# Side-chain changes in a minibinder for endoribonuclease YbeY

The target is endoribonuclease YbeY from Chloroflexota.

Target sequence: MTTDSSYDINFQVNLETDLALPLVRMQQAIEWLLREHDETAGTGVSVVFVDDDEIRKLNQQFRQVNTPTDVLSFPADVPLIPEDEDSEPYLGDLVLGLPYIQRQAQSENHSLSDELVLAVIHGTLHLLDYDHNNAANQAEMWSVQAEALQAMGAAITVPLFTFDDDPSGPDRGK

Starting binder sequence: SNLNFYFPMILIHIFRHEVREALKRGDDKLAKEIEKEFKKRFREFFRNKFGEPISDETLEKLVEALKKSPGKPPKN

Backbone model:
Amino acid sequence: MTTDSSYDINFQVNLETDLALPLVRMQQAIEWLLREHDETAGTGVSVVFVDDDEIRKLNQQFRQVNTPTDVLSFPADVPLIPEDEDSEPYLGDLVLGLPYIQRQAQSENHSLSDELVLAVIHGTLHLLDYDHNNAANQAEMWSVQAEALQAMGAAITVPLFTFDDDPSGPDRGK
Amino acid sequence: SNLNFYFPMILIHIFRHEVREALKRGDDKLAKEIEKEFKKRFREFFRNKFGEPISDETLEKLVEALKKSPGKPPKN
């Protein structure tokens, strides 16, 4: 897979860690989604890795959930330079809870690399205005997520449909 | 809140949330301090991203636009 240099994907590691991070693979996953959605050349996405305490504070502040999580998506909703219609598009920021994702990978018996790829795919889909706030939206988001995971060679299985058509389905706990 | 991030949408969302909370309480002094911290951080971001300083006029226009717009909520 060729890296598409037409996009502006940036990473920052904002915690002390010895973990090897698959940044090229994560960038390729983001770029695959941007290409599949015909996003303008130069479109920017930024990814920051943080510890549990930092992502917990953000999760509490914006979602009123006082726990760490795997990813938070901060979509762009204003131009970064007001009145400059020539500025390159900016899609938004992703915050990844690296220790949380590591624990999740261990719990699910997945590689950390696969779980990190899943996290940026999921977060980028939110930046592209996908959501899982109802059964129809969730089915669409999960379908694209599964395609992206397959394209990246990730060994993770995700649901491809909603529970509304399956009365024996698991308790969603929402 | 914690402004360790140098990425623009995190900064913008934190600013918008915190300044609105301060203004709802009538705490104009806190609101001014929140604006001062946001401008400091956004100048750092802008210089790093574009290689030159953002003008004071452009930054003031951004701040006023952000205070008027509710923005899109962060998602997980």
């Amino acid at each position: 897979m060729t890296t598409d240099s037409s996009y502006d994907i940036n990473f920052q590691v904002n915690l002390e860690t010895d973990l090897a991070l698959p940044l090229v693979r994560m960038q390729q996953a983001i770029e695959w989604l941007l290409r599949e959605h015909d996003e303008t050349a130069g479109t920017g996405v930024s990814v920051v890795f943080v510890d549990d305490d930092e992502i917990r504070k953000l999760n509490q502040q914006f979602r009123q959930v006082n726990t760490p999580t795997d990813v938070l998506s901060f979509p762009a909703d204003v131009p970064l330079i007001p009145e400059d219609e020539d500025s390159e598009p900016y899609l938004g920021d992703l915050v990844l809870g690296l220790p949380y994702i590591q624990r999740q990978a261990q719990s699910e018996n997945h590689s950390l690399s696969d779980e990190l790829v899943l996290a940026v795919i999921h977060g980028t889909l939110h930046l592209l205005d996908y959501d899982h706030n109802n059964a129809a939206n969730q089915a669409e988001m999960w379908s694209v997520q599964a395609e992206a995971l397959q394209a990246m060679g990730a060994a993770i299985t995700v649901p491809l449909f909603t529970f509304d058509d399956d009365p024996s389905g698991p308790d969603r706990g929402k | 809140s914690n402004l360790n991030f140098y990425f623009p949408m995190i900064l913008i969302h934190i600013f918008r949330h915190e300044v609105r909370e301060a203004l709802k309480r009538g705490d104009d002094k806190l609101a001014k301090e929140i604006e001062k911290e946001f401008k400091k951080r956004f100048r750092e971001f802008f210089r790093n991203k574009f290689g030159e300083p953002i003008s004071d006029e452009t930054l003031e226009k951004l701040v006023e636009a952000l205070k008027k717009s509710p923005g899109k909520p962060p998602k997980n």

Every structure and every shift in binding described here is a prediction, not a measurement.

## The binder's first helix and terminal loops

Problem: After F7W and I10F, how well does the starting binder bind?

Solution: Less well than before, the prediction says. Binder F7, just ahead of helix 1, rests on target Q12, S46, V47 and V48. Tryptophan reaches target N10 and hydrogen bonds to S46, but leaves both valines. In helix 1, F10 keeps the isoleucine's contacts and adds target L58. The larger rings may fit poorly against the target's strands, though neither change is tested alone. The start remains the running best.

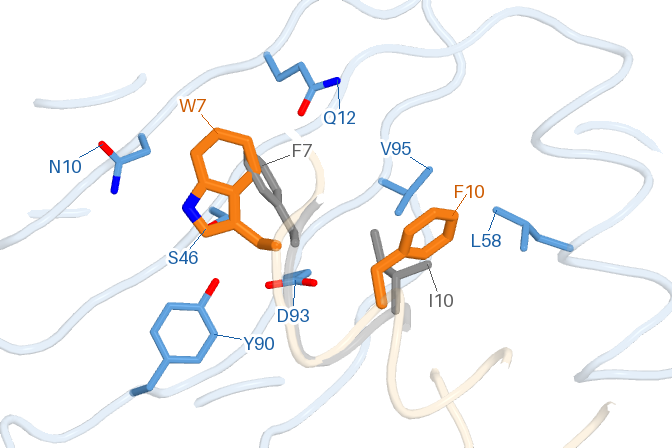
F7W and I10F near target Q12, S46, L58 and D93, with old side chains gray, new ones orange and target residues blue. In every panel, a dashed line is a polar contact in that particular model; the description keeps to bonds found in a majority of the models.

Problem: Does P8F make this a better or a worse binder?

Solution: A worse one, as modelled. At the start of binder helix 1, phenylalanine keeps proline's contacts with target L80 and Y90 and adds a backbone hydrogen bond to D93, while binder F45 loses target L80. Proline's rigid ring often suits a helix's first turn, which may matter more than the added bond.

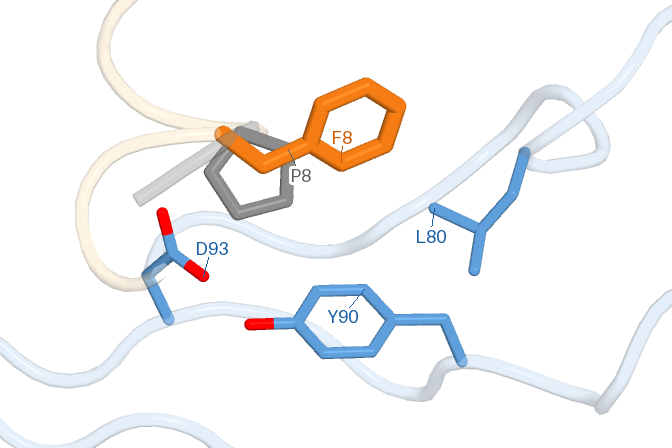
P8F beside target L80, Y90 and D93.

Problem: Is this binder improved by P74V?

Solution: It appears so in the prediction. In the binder's C-terminal loop, proline lies against target F62 and F74. Valine keeps both and also reaches L72, so its branched side chain plausibly fills this hydrophobic patch better. Binder H13 and S69 gain hydrogen bonds to the target's P75 backbone and D77 respectively, while binder K72 loses its backbone bond to D77. P74V joins the running best.

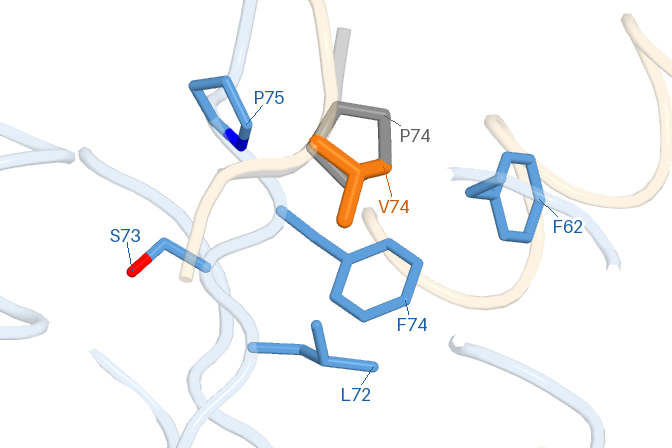
P74V among target F62, L72 and F74.

Problem: With I14L and K61P, would the binder hold the target more firmly?

Solution: No, the predicted hold is weaker. In binder helix 1, leucine meets target F62 just as isoleucine does. In helix 3, proline removes the lysine's salt bridge to target E83. Proline also lacks the amide hydrogen that a helix relies on, making K61P the likelier culprit, although the pair cannot be separated. Neither change is kept.

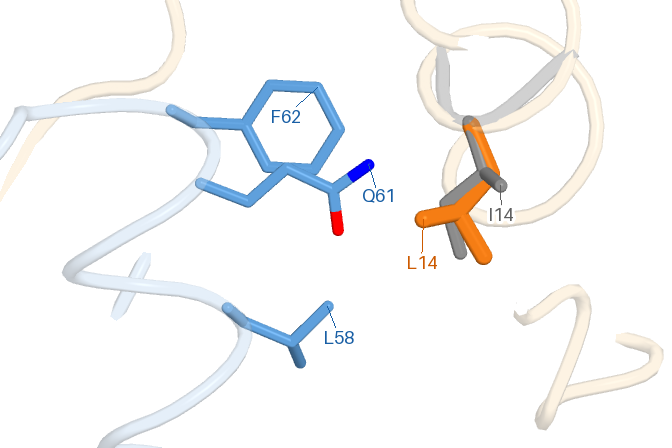
I14L near target L58, Q61 and F62.

Problem: Good or bad for binding: G71Y with K72I?

Solution: Bad, according to the prediction. In the binder's C-terminal loop, G71 makes a backbone hydrogen bond to target D77, whereas tyrosine only grazes target F62. Isoleucine keeps K72's packing against target P75 and D77 but cannot form its salt bridge to D129. Losing glycine's flexibility and these polar contacts may explain the decline.

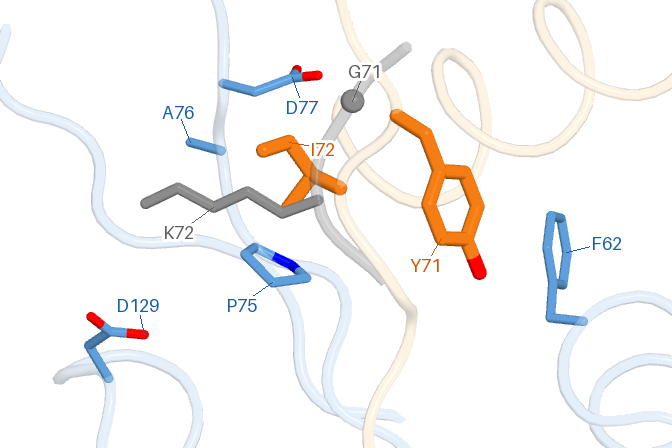
G71Y and K72I with target F62, P75, D77 and D129.

## Along the binder's helices

Problem: How well does the binder bind after L62I?

Solution: Probably less well than the running best, going by the model. Either side chain in binder helix 3 touches target P82. Elsewhere, binder F5 and Y6 gain contacts, while F7 loses target V47 and D93, and binder L66 loses target V78. Isoleucine branches close to the backbone and may shift the helix packing, but the local contact does not explain the result.

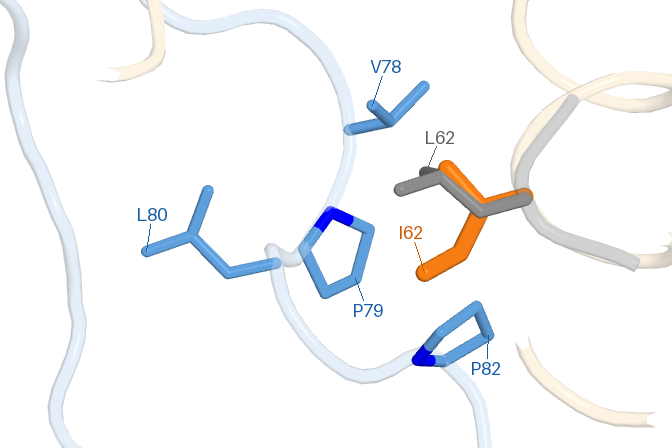
L62I beside target V78, P79, L80 and P82.

Problem: Would you expect a better or a worse binder from H17S?

Solution: Neither; predicted binding stays comparable. Histidine in binder helix 1 leans on target Q61 and F62. Serine still touches F62 and offers Q61 a hydrogen bond, which may make up for its smaller surface. The running best keeps H17.

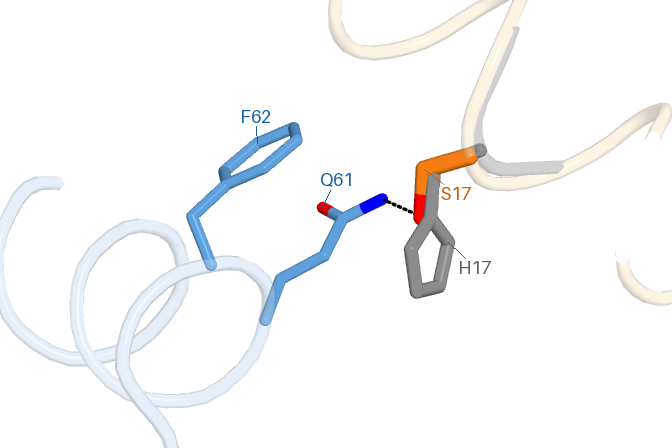
H17S next to target Q61 and F62.

Problem: Does R47K improve this binder?

Solution: It appears not; computed binding is about the same. Neither arginine nor lysine at this position in binder helix 2 makes a lasting contact with the target. The positive charge is also preserved, so the interface presumably notices little. R47 stays.

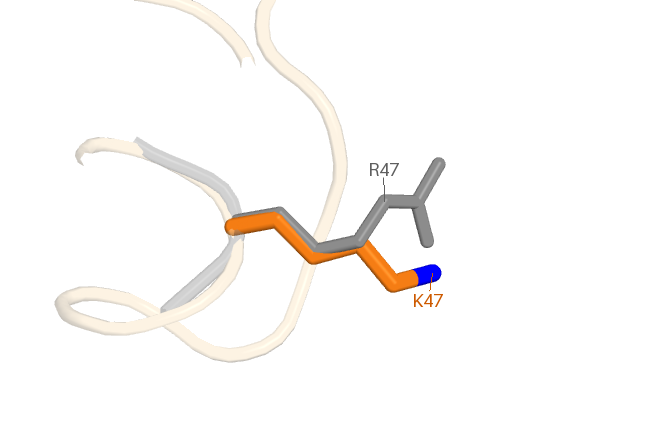
R47K on the binder, with no target residue close enough to draw.

Problem: If the binder carried T58W, would it grip the target more firmly?

Solution: No, about as firmly as before in the model. Threonine in binder helix 3 touches target P82, while tryptophan spreads along the loop from P79 to P82. Binder K72 regains its backbone bond to target D77 as S69 loses its own bond there. The wider hydrophobic contact brings no clear benefit, for reasons the contacts do not reveal, and the change is set aside.

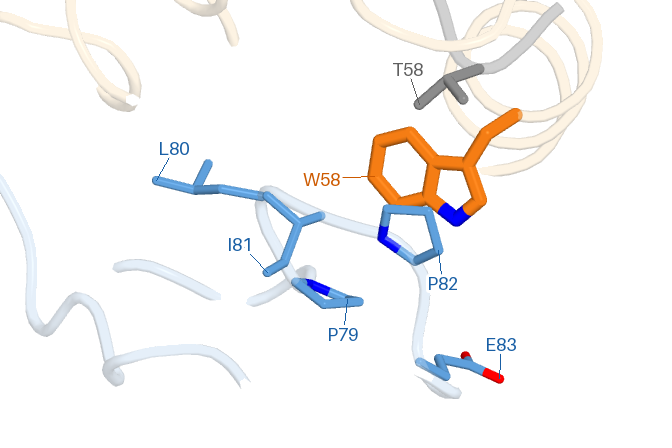
T58W along the target loop from P79 to E83.

Problem: Is H13F good or bad for binding?

Solution: Neither, by prediction. Histidine in binder helix 1 sits against target F62 and F74 and hydrogen bonds to the P75 backbone. Phenylalanine cannot make that bond but packs against all three residues. Nonpolar contact seems to compensate for the polar one, and the running best keeps H13.

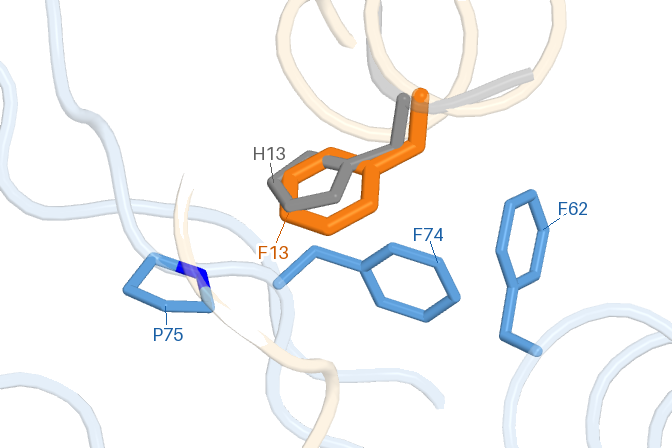
H13F among target F62, F74 and P75.

## Against the target's strands

Problem: After F7H and F42T, how well does this binder bind?

Solution: It is expected to bind less well. In the running best, binder F7 covers target Q12, S46, V47, V48 and D93. Histidine hydrogen bonds to Q12 and S46 but gives up the rest. In binder helix 2, threonine loses F42's faint touch on target L80, and nearby binder F45 and F50 lose target L80 and I81 respectively. Thinner packing at either site could be responsible.

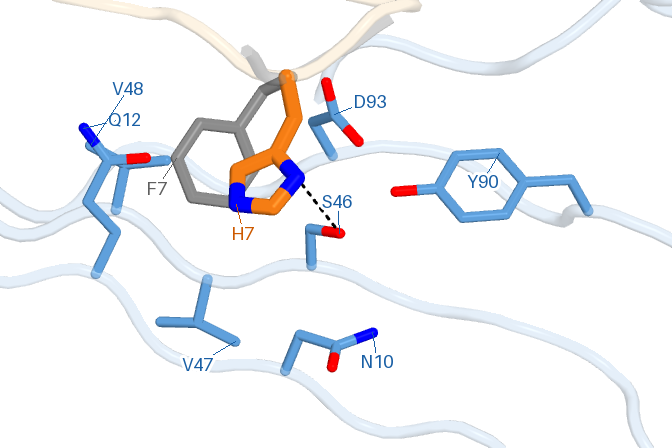
F7H near target Q12, S46, V47, V48 and D93.

Problem: Do Y6S and F7Q together give a better or a worse binder?

Solution: A better binder, the model says. In the binder's N-terminal loop, Y6 has no stable partner, whereas serine hydrogen bonds to target Q12. Q7 also bonds to Q12 and, although it loses V47, stays against S46, V48 and D93. Glutamine may suit this partly polar surface by adding a bond while keeping the V48 contact that tryptophan and histidine lose. Binder F5 and I14 also gain target L58. Neither change can take sole credit, and both enter the running best.

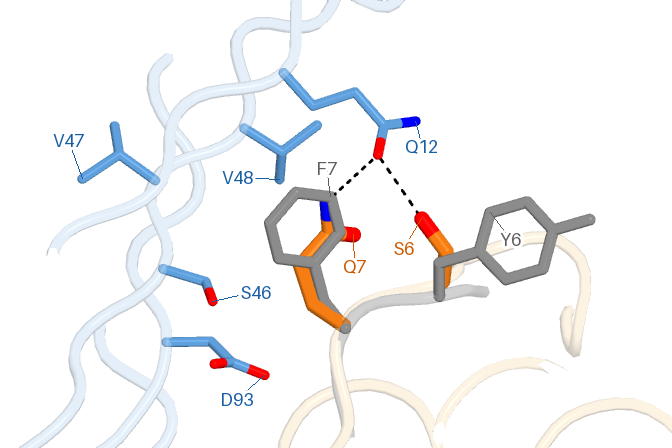
Y6S and F7Q with target Q12, S46, V48 and D93.

## Around target F62 and the neighboring loops

Problem: Is the binder improved by H17V?

Solution: It appears not; predicted binding hardly moves. Valine in binder helix 1 keeps the contact with target F62 and drops the one with Q61. Histidine, serine and valine all touch F62 and fare alike, suggesting that this position does not need a ring. H17 remains.

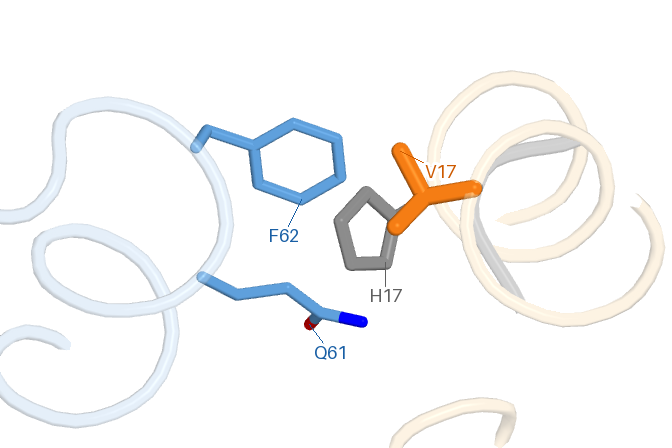
H17V beside target Q61 and F62.

Problem: Would the binder hold on more firmly with L66I?

Solution: Yes, more firmly, as computed. Leucine in binder helix 3 rests on target V78, which isoleucine only brushes, so the direct contact does not explain the gain. Elsewhere, binder I12 meets target V78, F42 meets target L80, and H13 hydrogen bonds to target D77, while binder F50 and T58 lose target I81 and P82 respectively. The helices may settle differently against this loop. L66I joins the running best.

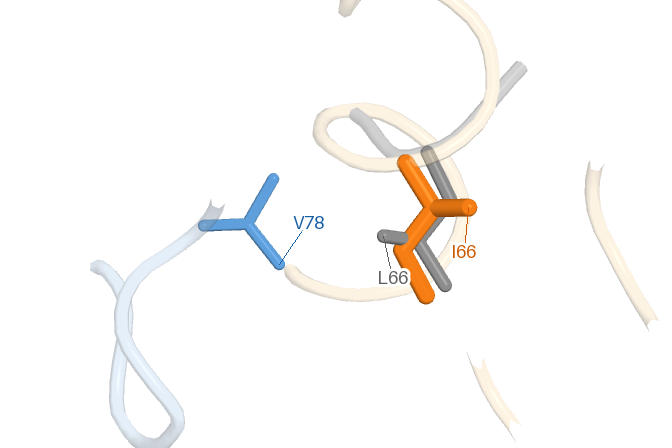
L66I next to target V78.

Problem: Good or bad for binding: I12W with N76Y?

Solution: Bad, with a large predicted loss. In binder helix 1, tryptophan keeps I12's contact with target V78, adds L80 and hydrogen bonds to D77, while binder H13 and K72 lose their bonds to that aspartate. At the binder's C-terminus, N76 hydrogen bonds to target R63, T69 and the K174 backbone. Tyrosine loses those bonds, though it still touches R63 and its backbone bonds to target H126 and H132. Bulky rings may disrupt either polar network, and both changes are dropped.

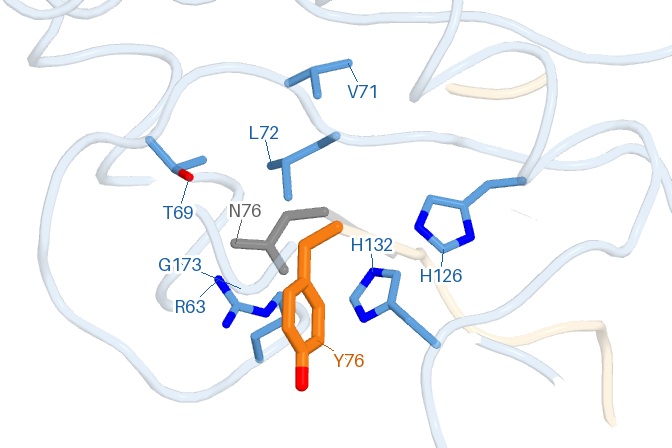
N76Y among target R63, T69, H126 and H132.

Problem: How well does this binder bind after K72L?

Solution: Probably about as well as before, by the model's estimate. In the binder's C-terminal loop, leucine preserves the packing against target P75 and D77 and the backbone bond to D77, losing only the salt bridge to D129. That bridge therefore seems dispensable, which hints that the earlier G71Y and K72I design suffers from the tyrosine or from isoleucine's shape. K72 stays.

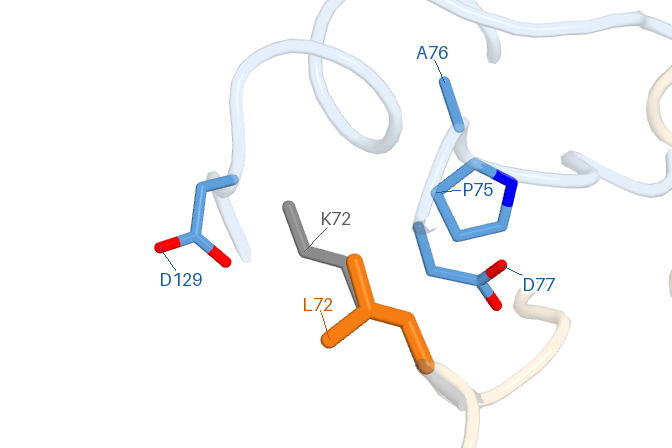
K72L near target P75, A76, D77 and D129.

## The whole interface

The best design overall carries Y6S, F7Q, L66I and P74V. It is predicted to bind far better than the start, and its interface is modelled with confidence.

Final binder sequence: SNLNFSQPMILIHIFRHEVREALKRGDDKLAKEIEKEFKKRFREFFRNKFGEPISDETLEKLVEAIKKSPGKPVKN

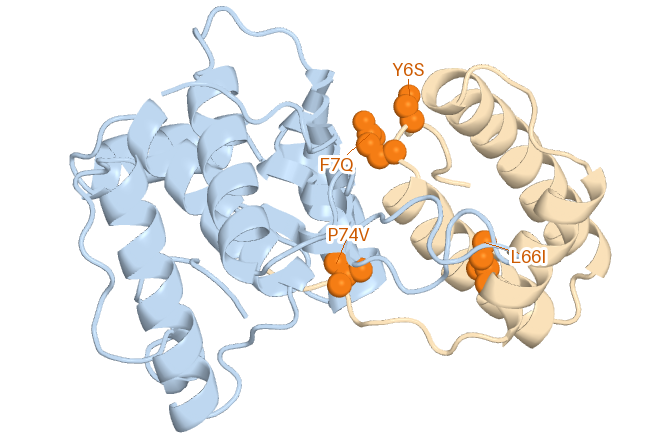
The final complex, with the target pale blue, the binder pale orange and side chains that differ from the start as orange spheres.

The predictions favor a binder whose first helix lays nonpolar side chains over target F62, F74 and V95. Binder M9 and I10 also make backbone bonds to target D93, and binder R16 pairs with target D77. Binder position 8 prefers proline to phenylalanine, position 13 accepts histidine or phenylalanine, and position 17 tolerates smaller residues.

In the binder's N-terminal loop, the favored pair is S6 and Q7, which offers hydrogen bonding to target Q12 while keeping V48 covered. In its C-terminal loop, V74 fits the patch of target F62, L72 and F74, while binder position 72 takes lysine or leucine. Binder G71 and N76 look safest left alone. In helix 3, isoleucine is favored at 66 but leucine at 62, so the same swap can cut either way.

The predictions argue against proline within helix 3, thinner packing around target V48 and L80, and bulky aromatics in the polar networks around target D77 and R63, although each warning rests largely on paired changes. Extra contact alone, as with T58W, is no guarantee of stronger predicted binding.